The binder covers a surface of dynein light chain from flowering plants (Mesangiospermae) made up of a helical face, the strand beside it and the N-terminal loop. Hydrophobic and charged side chains lie close together here.

Target sequence: MLEGKATVEDTDMPAKMQLQATSAASRALDRFDVLDCRSIAAHIKKEFDTAHGPGWQCVVGCSFGCYFTHSKGSFIYFKLESLRFLVFKGMSDDQEQPLPLPPC

Starting binder, a nanobody: QLQLVESGGGLVQPGGSLRLSCEASGFTISNYDLGWYRQAPGKQRELVAFISRRGLSIYADSVKGRFTISRDNAKNTVYLQMNSLRPEDTAIYYCATIDASRYISSDDYVYWGKGTPVTVSS

Backbone model:
């Protein structure tokens, strides 16, 4: 039995958008090797640009530091299997969101 | 034939608890993301809880801390434990398989159950 104890680590997205991001990551992991983080990130970015307009960014990796600005409601950070995923959209009224460096 | 059958709904007092079950037949749930949605009279259907096949759960803000989604792939069943129920939780609850790519770019294609009614009243 899998209980719902593992959740999104940090986000300001509405729940529907969180589901879209995590599902896009899951689909990318079905298609690309876990070591091919560039293809994984590109796949997720392309889905979000298509669905929500241009300007989305995606970072994928085991461990990374990030300092970025994002528009309201357009940020999610989560772990899926061995990888960390950051999806955000930068805008003129952005909010700074420093991220911790998780262990690998 | 693919089927999702919800059960466990009913009438409960505010502050009470219910456990909903959703049993799949005709397919195995192990390869599917699953969720619970609800629809109150006169309102749009809304996501309540989601559990991915890869072990990550997402909850609507209105139910965080009160509801827990879980899945048992061996029993081909997904559950929703609902605690601290409120009158605003009154709705028909639906189990669904989820494909969020369709939700982003095209018509949703999701297998839905028939629903189980939940009424929370004093």
């Amino acid at each position: 039995m899998l209980e719902g104890k593992a959740t999104v680590e940090d986000t300001d997205m509405p729940a529907k958008m969180q589901l879209q991001a995590t599902s896009a990551a899951s689909r990318a992991l079905d298609r690309f090797d876990v070591l091919d983080c560039r293809s994984i990130a590109a796949h997720i970015k392309k889905e979000f640009d298509t669905a929500h307009g241009p300007g989305w960014q995606c970072v994928v990796g085991c461990s990374f530091g990030c300092y970025f600005t994002h528009s309201k409601g357009s940020f999610i950070y989560f772990k899926l299997e061995s990888l960390r995923f950051l999806v955000f959209k930068g805008m003129s009224d952005d909010q700074e969101q420093p991220l911790p460096l998780p262990p690998c | 034939q693919l089927q999702l059958v919800e059960s466990g709904g009913g009438l409960v007092q505010p502050g009470g608890s219910l456990r909903l079950s959703c049993e799949a037949s005709g397919f195995t749930i192990s390869n599917y993301d699953l969720g619970w949605y609800r629809q109150a009279p006169g309102k749009q259907r809304e996501l309540v809880a989601f559990i991915s096949r890869r072990g990550l759960s997402i909850y609507a803000d209105s139910v965080k801390g009160r509801f827990t989604i879980s899945r048992d792939n061996a029993k081909n069943t997904v559950y929703l434990q609902m605690n601290s129920l409120r009158p605003e939780d009154t709705a028909i609850y639906y189990c669904a398989t989820i494909d969020a790519s369709r939700y982003i770019s095209s018509d949703d294609y999701v297998y839905w159950g028939k629903g189980t009614p939940v009424t929370v009243s004093s």

Numbering runs sequentially along each chain rather than by an antibody scheme. All structures and outcomes are computed, not measured, and come from assessing the interface in predicted complexes. Each trial makes substitutions in the incumbent, the best binder so far, and is compared with it. Residues belong to the binder unless identified as the target's.

## Trial 1

What does Ile104→Leu do in CDR3?

Result: It is predicted to be harmless, and the incumbent stays. Isoleucine rests against target Gln20 and Ala51, whereas leucine only grazes target Arg27 and Glu47. The original packing apparently contributes little.

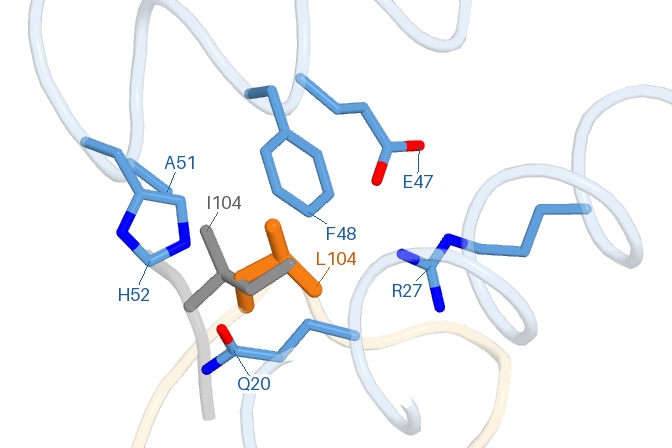
Ile104→Leu near target Gln20, Arg27, Glu47 and Ala51, with the old side chain gray, the new one orange and target residues blue. Only one of the repeated predictions is pictured each time, with dashes for its possible hydrogen bonds; the text counts only contacts that most of the models share.

## Trial 2

How does Arg54→Met in CDR2 fare?

Result: Predicted affinity falls sharply. Arginine forms salt bridges with target Asp30 and Glu81, hydrogen-bonds to target Ser26 and lies against target Leu29 and Leu80. Methionine is long but uncharged, and the variant cannot be placed reliably, suggesting that those polar contacts anchor the binder.

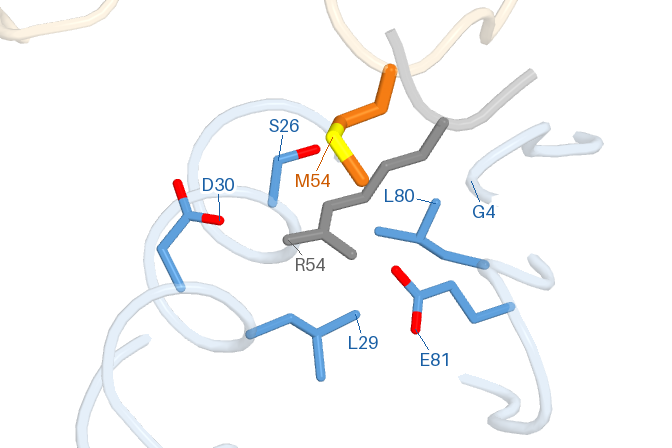
Arg54→Met among target Ser26, Leu29, Asp30, Leu80 and Glu81.

## Trial 3

What follows from Arg54→Tyr/Ser101→Asp?

Result: The pair is predicted to be very harmful, and no dependable binding mode emerges. Tyrosine cannot replace arginine's salt bridges, while Ser101 in CDR3 only brushes target Arg27. Position 54 is the likelier cause, though the two are not separated.

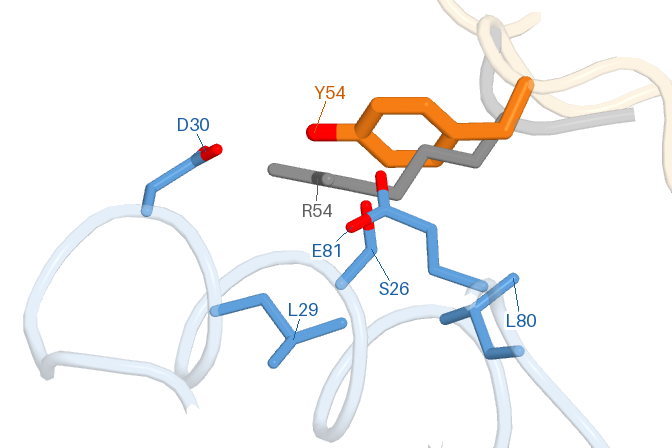
Arg54→Tyr laid onto the incumbent's pose, beside target Asp30 and Glu81.

## Trial 4

What happens with a small polar residue, Arg54→Ser?

Result: Predicted affinity decreases steeply, and the binder's placement becomes uncertain. Serine can hydrogen-bond, but presumably lacks the reach and charge to link target Asp30 and Glu81.

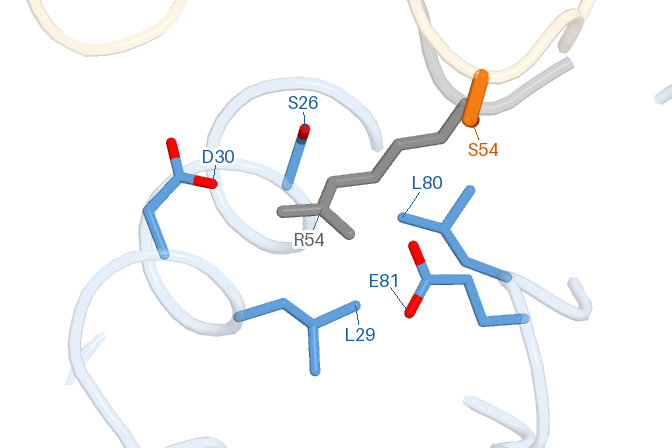
Arg54→Ser laid onto the incumbent's pose, near target Ser26, Asp30 and Glu81.

## Trial 5

What is the effect of Ser57→Ile in CDR2?

Result: Predicted affinity is essentially unchanged, so serine stays. Either residue merely skims target Val8, and new packing between framework Leu47 and target Ala15 brings no evident benefit.

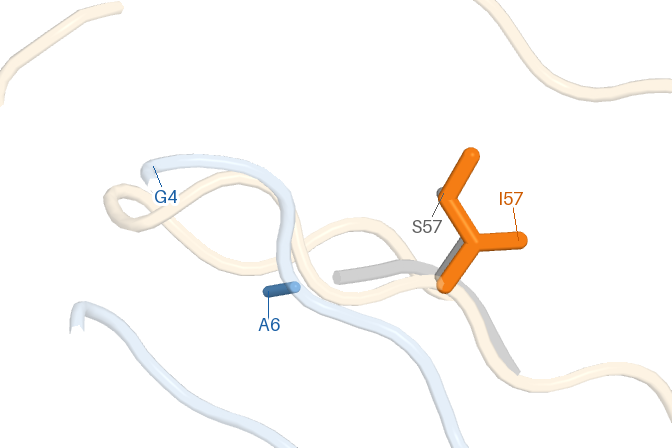
Ser57→Ile near target Gly4 and Ala6.

## Trial 6

How does Arg53→His/Tyr103→Pro compare?

Result: The modelled interface improves greatly, and this variant becomes the incumbent. In CDR2, His53 trades a salt bridge with target Asp30 for a hydrogen bond to it, and nestles against target Ser26 and Asp30. In CDR3, Pro103 meets target Glu47, replacing tyrosine's contacts with target Lys16 and Gln20.

Elsewhere, Asp33, Ser52 and Arg54 gain hydrogen bonds to the target's Ser23, Ser26 and Leu29 backbone, respectively, while Ile58 leaves target Ala15. The binder may sit better along the helix, but neither substitution can be credited alone.

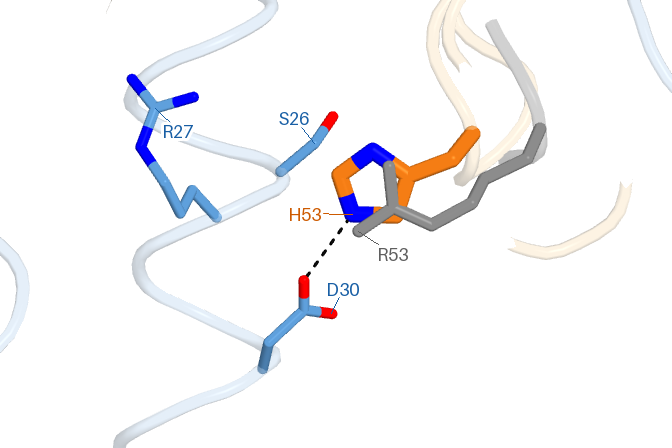
Arg53→His beside target Ser26, Arg27 and Asp30.

## Trial 7

What does Leu56→Ser/Arg102→Tyr do?

Result: Predicted affinity falls a long way, with no trustworthy pose. In the incumbent, Leu56 of CDR2 fits against target Ala6, Thr7, Thr22 and Phe78, and the Arg102 backbone hydrogen-bonds to target Arg27. Losing leucine's nonpolar bulk is a plausible cause, although tyrosine may contribute.

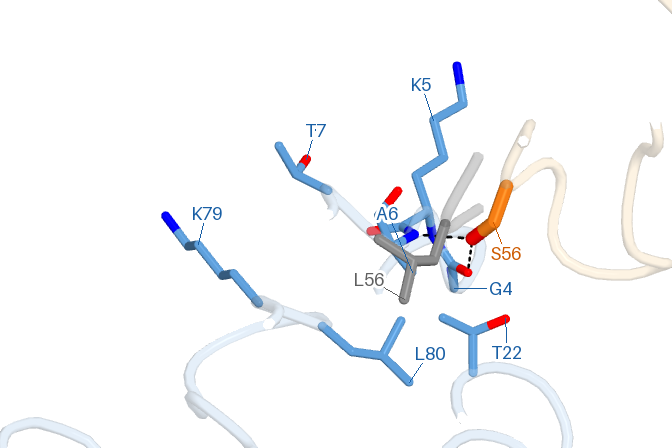
Leu56→Ser near target Ala6, Thr7, Thr22 and Leu80.

## Trial 8

What comes of Ile51→Leu in CDR2?

Result: It is predicted to be harmless, but is not carried forward. Glancing contacts shift from target Glu3 and Gly4 to target Leu2 and Gly4, and framework Tyr79 picks up target Met1. The two isomers seem to serve equally.

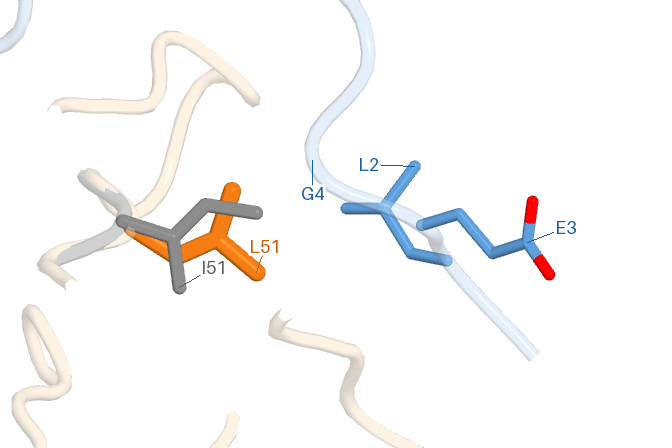
Ile51→Leu beside target Leu2, Glu3 and Gly4.

## Trial 9

How does Asp33→His in CDR1 fare?

Result: Predicted affinity rises, and His33 joins the incumbent. Histidine keeps the hydrogen bond to target Ser23 and also presses against that residue. Its ring probably fills the space better than aspartate does.

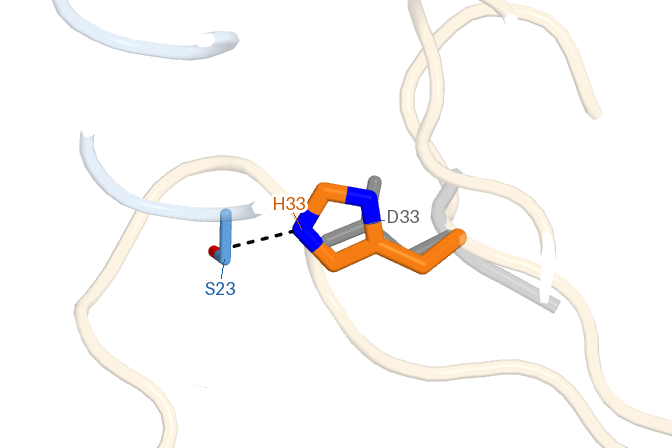
Asp33→His beside target Ser23.

## Trial 10

What is the effect of Pro103→Asp?

Result: The modelled interface deteriorates severely. Proline lies against target Arg27 and Glu47, whereas aspartate brings a negative charge close to that glutamate, making repulsion likely. Hydrogen bonds from the Arg71 and Ile104 backbones to target Glu3 and Gln20 also vanish. New contacts from Ser57 and Ser70 to the target's N-terminal loop do not compensate.

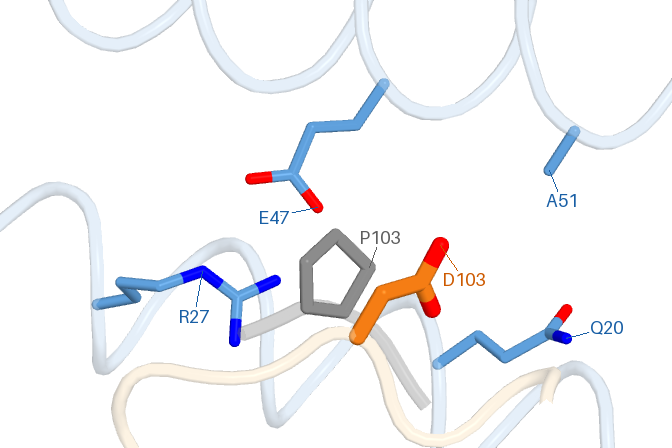
Pro103→Asp near target Arg27 and Glu47.

## Trial 11

What follows from Ser57→Arg/Ser101→Gly?

Result: The pair is predicted to be harmful. In this incumbent, Ser57 hydrogen-bonds to the target backbone at Gly4 and Ala6, while arginine only skirts that loop. Framework Arg71 and Tyr79 also lose hold of target Glu3 and Leu2. Position 101 hardly meets target Arg27 either way, so disturbance of the target's loop is the likelier explanation.

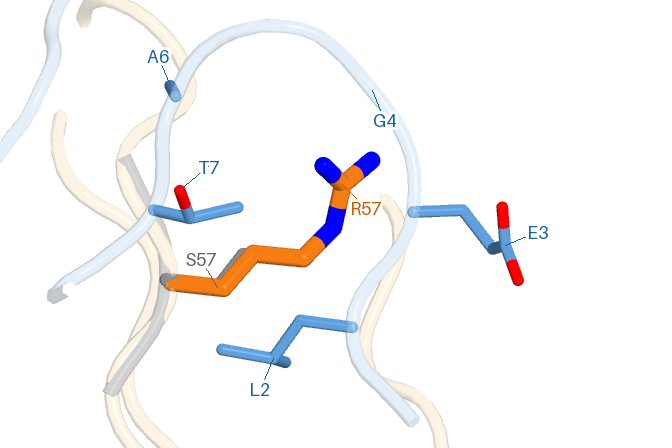
Ser57→Arg near target Glu3, Gly4 and Ala6.

## Trial 12

What does Leu34→Thr/His53→Arg/Arg102→Lys/Ser106→Asp do?

Result: Predicted affinity increases, and all four enter the incumbent. Asp106 in CDR3 turns a faint contact with target Lys16 into a salt bridge. Arg53 gives up histidine's packing, restores the salt bridge with target Asp30 and hydrogen-bonds to target Ser26. Lys102 keeps the backbone bond to target Arg27, and position 34 has no stable contact before or after.

Elsewhere, Arg71 gains a salt bridge with target Glu3, Arg54 rearranges its contacts, and Ser52 and Ala100 lose hydrogen bonds. Better charge pairing may explain the gain, but no substitution is isolated.

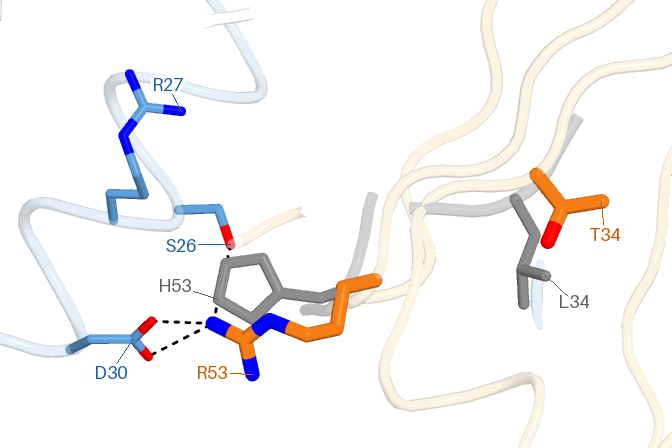
His53→Arg/Leu34→Thr with target Ser26, Arg27 and Asp30.

## Trial 13

How does His33→Tyr/Arg54→Lys/Ser57→Asn/Asp106→Leu compare?

Result: Predicted affinity decreases drastically, and the complex cannot be modelled with confidence. Each replaced residue makes polar contacts in the incumbent. Leucine cannot form a salt bridge with target Lys16, and lysine, though positive, lacks arginine's broad hydrogen-bonding group. The blame cannot be apportioned.

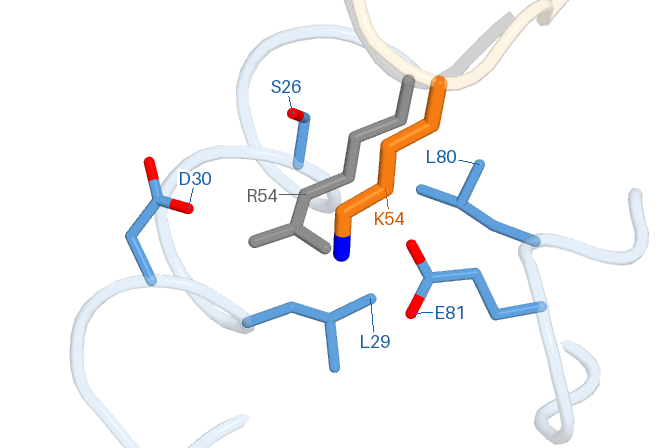
Arg54→Lys laid onto the incumbent's pose, near target Ser26, Asp30 and Glu81.

## Trial 14

What happens with Pro103→Thr?

Result: The modelled interface deteriorates. Threonine only brushes target Arg27 and Glu47, where proline fits closely. Arg53 loses its bond to target Ser26, although Leu56 gains target Val8 and Leu80. Since no charge is introduced, proline's shape or rigidity appears to matter in itself.

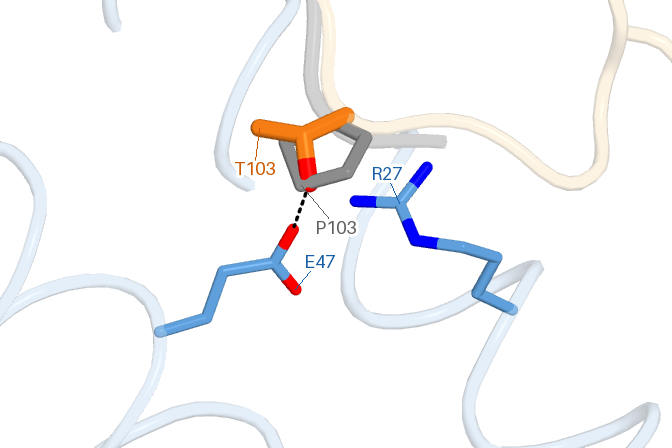
Pro103→Thr beside target Arg27 and Glu47.

## Trial 15

What comes of Arg54→Ser/Lys102→Glu?

Result: The pair is predicted to be strongly harmful. Ser54 scarcely reaches target Ser26 and Leu80, and arginine's salt bridges are gone. Glu102 retains the backbone bond to target Arg27. Together with trial 4, this points to position 54.

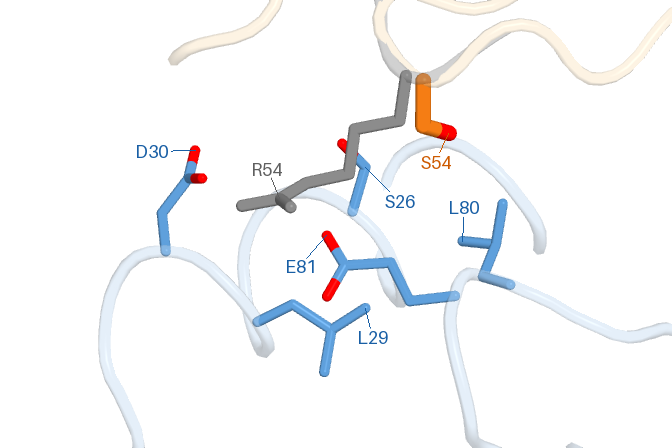
Arg54→Ser among target Ser26, Asp30, Leu80 and Glu81.

## Trial 16

What is the effect of His33→Asp/Ser57→Leu/Ala100→Gly/Lys102→Arg?

Result: Predicted affinity falls substantially. Asp33 nearly loses touch with target Ser23. Leu57 keeps the backbone pairing with target Ala6, but swaps the hydrogen bond to target Gly4 for packing against target Gly4 and Thr7. Arg53 and Arg54 each lose a bond to target Ser26. These losses seem to outweigh Gly100's new backbone bond to target Arg27, which position 102 still holds as well.

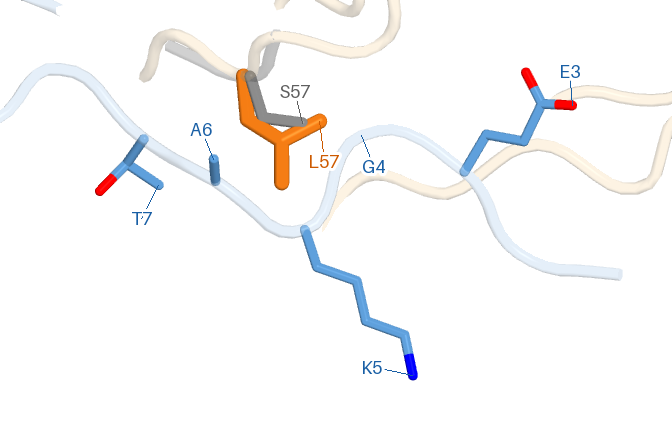
Ser57→Leu near target Gly4, Ala6 and Thr7.

## Trial 17

How does Ile51→Tyr/Arg54→Leu/Ser57→Lys/Pro103→Tyr fare?

Result: The modelled interface deteriorates greatly. Leu54 still touches target Ser26 and Leu80 but makes no salt bridges. Tyr51 loses target Gly4, Lys57 lacks serine's hydrogen bonds, and Tyr103 keeps target Arg27 but not target Glu47. Losing Arg54 could suffice, though any of the four may contribute.

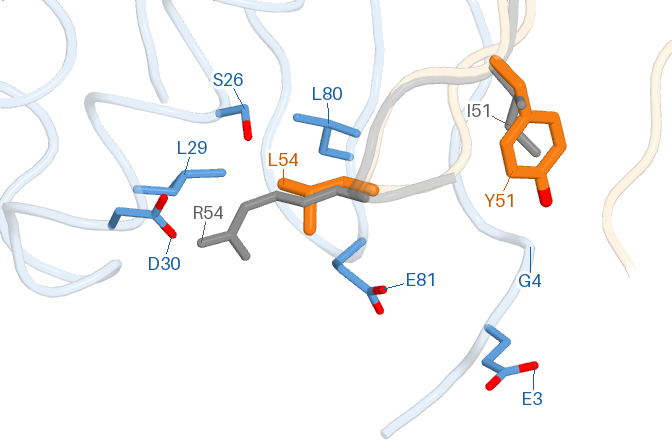
Arg54→Leu/Ile51→Tyr with target Gly4, Ser26, Asp30, Leu80 and Glu81.

## The final design

The trial 12 variant ranks highest, with a confidently modelled interface and predicted affinity far above the start. It carries Asp33→His/Leu34→Thr/Arg102→Lys/Tyr103→Pro/Ser106→Asp, and position 53 is arginine again.

Final sequence: QLQLVESGGGLVQPGGSLRLSCEASGFTISNYHTGWYRQAPGKQRELVAFISRRGLSIYADSVKGRFTISRDNAKNTVYLQMNSLRPEDTAIYYCATIDASKPISDDDYVYWGKGTPVTVSS

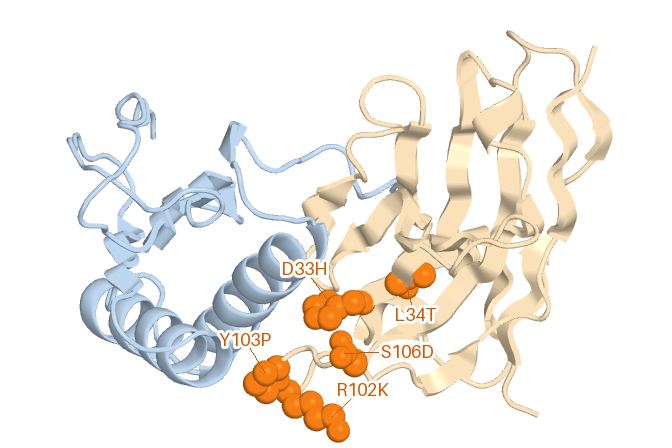
The final complex, with the target pale blue, the binder pale orange and side chains that differ from the start as orange spheres.

The predictions favor an interface centered on CDR2, above all an arginine at 54 spanning target Asp30 and Glu81. Beside it, position 53 can engage target Asp30 with either arginine or histidine. Hydrophobic Phe50, Leu56 and Ile58 cover the patch around target Leu19, Thr22 and Phe78, though none is tested alone. Serine suits position 57 once it hydrogen-bonds to the target's N-terminal loop, which the framework also contacts.

Around this core, the models prefer histidine at 33 against target Ser23, proline at 103 against target Arg27 and Glu47 and, less certainly, aspartate at 106 opposite target Lys16. Leucine is tolerated at 51 and 104 where tried. The predictions argue against replacing Arg54, placing a negative charge beside target Glu47 and, more tentatively, shrinking Leu56 or giving up Ser57's hydrogen bonds for a bulkier side chain.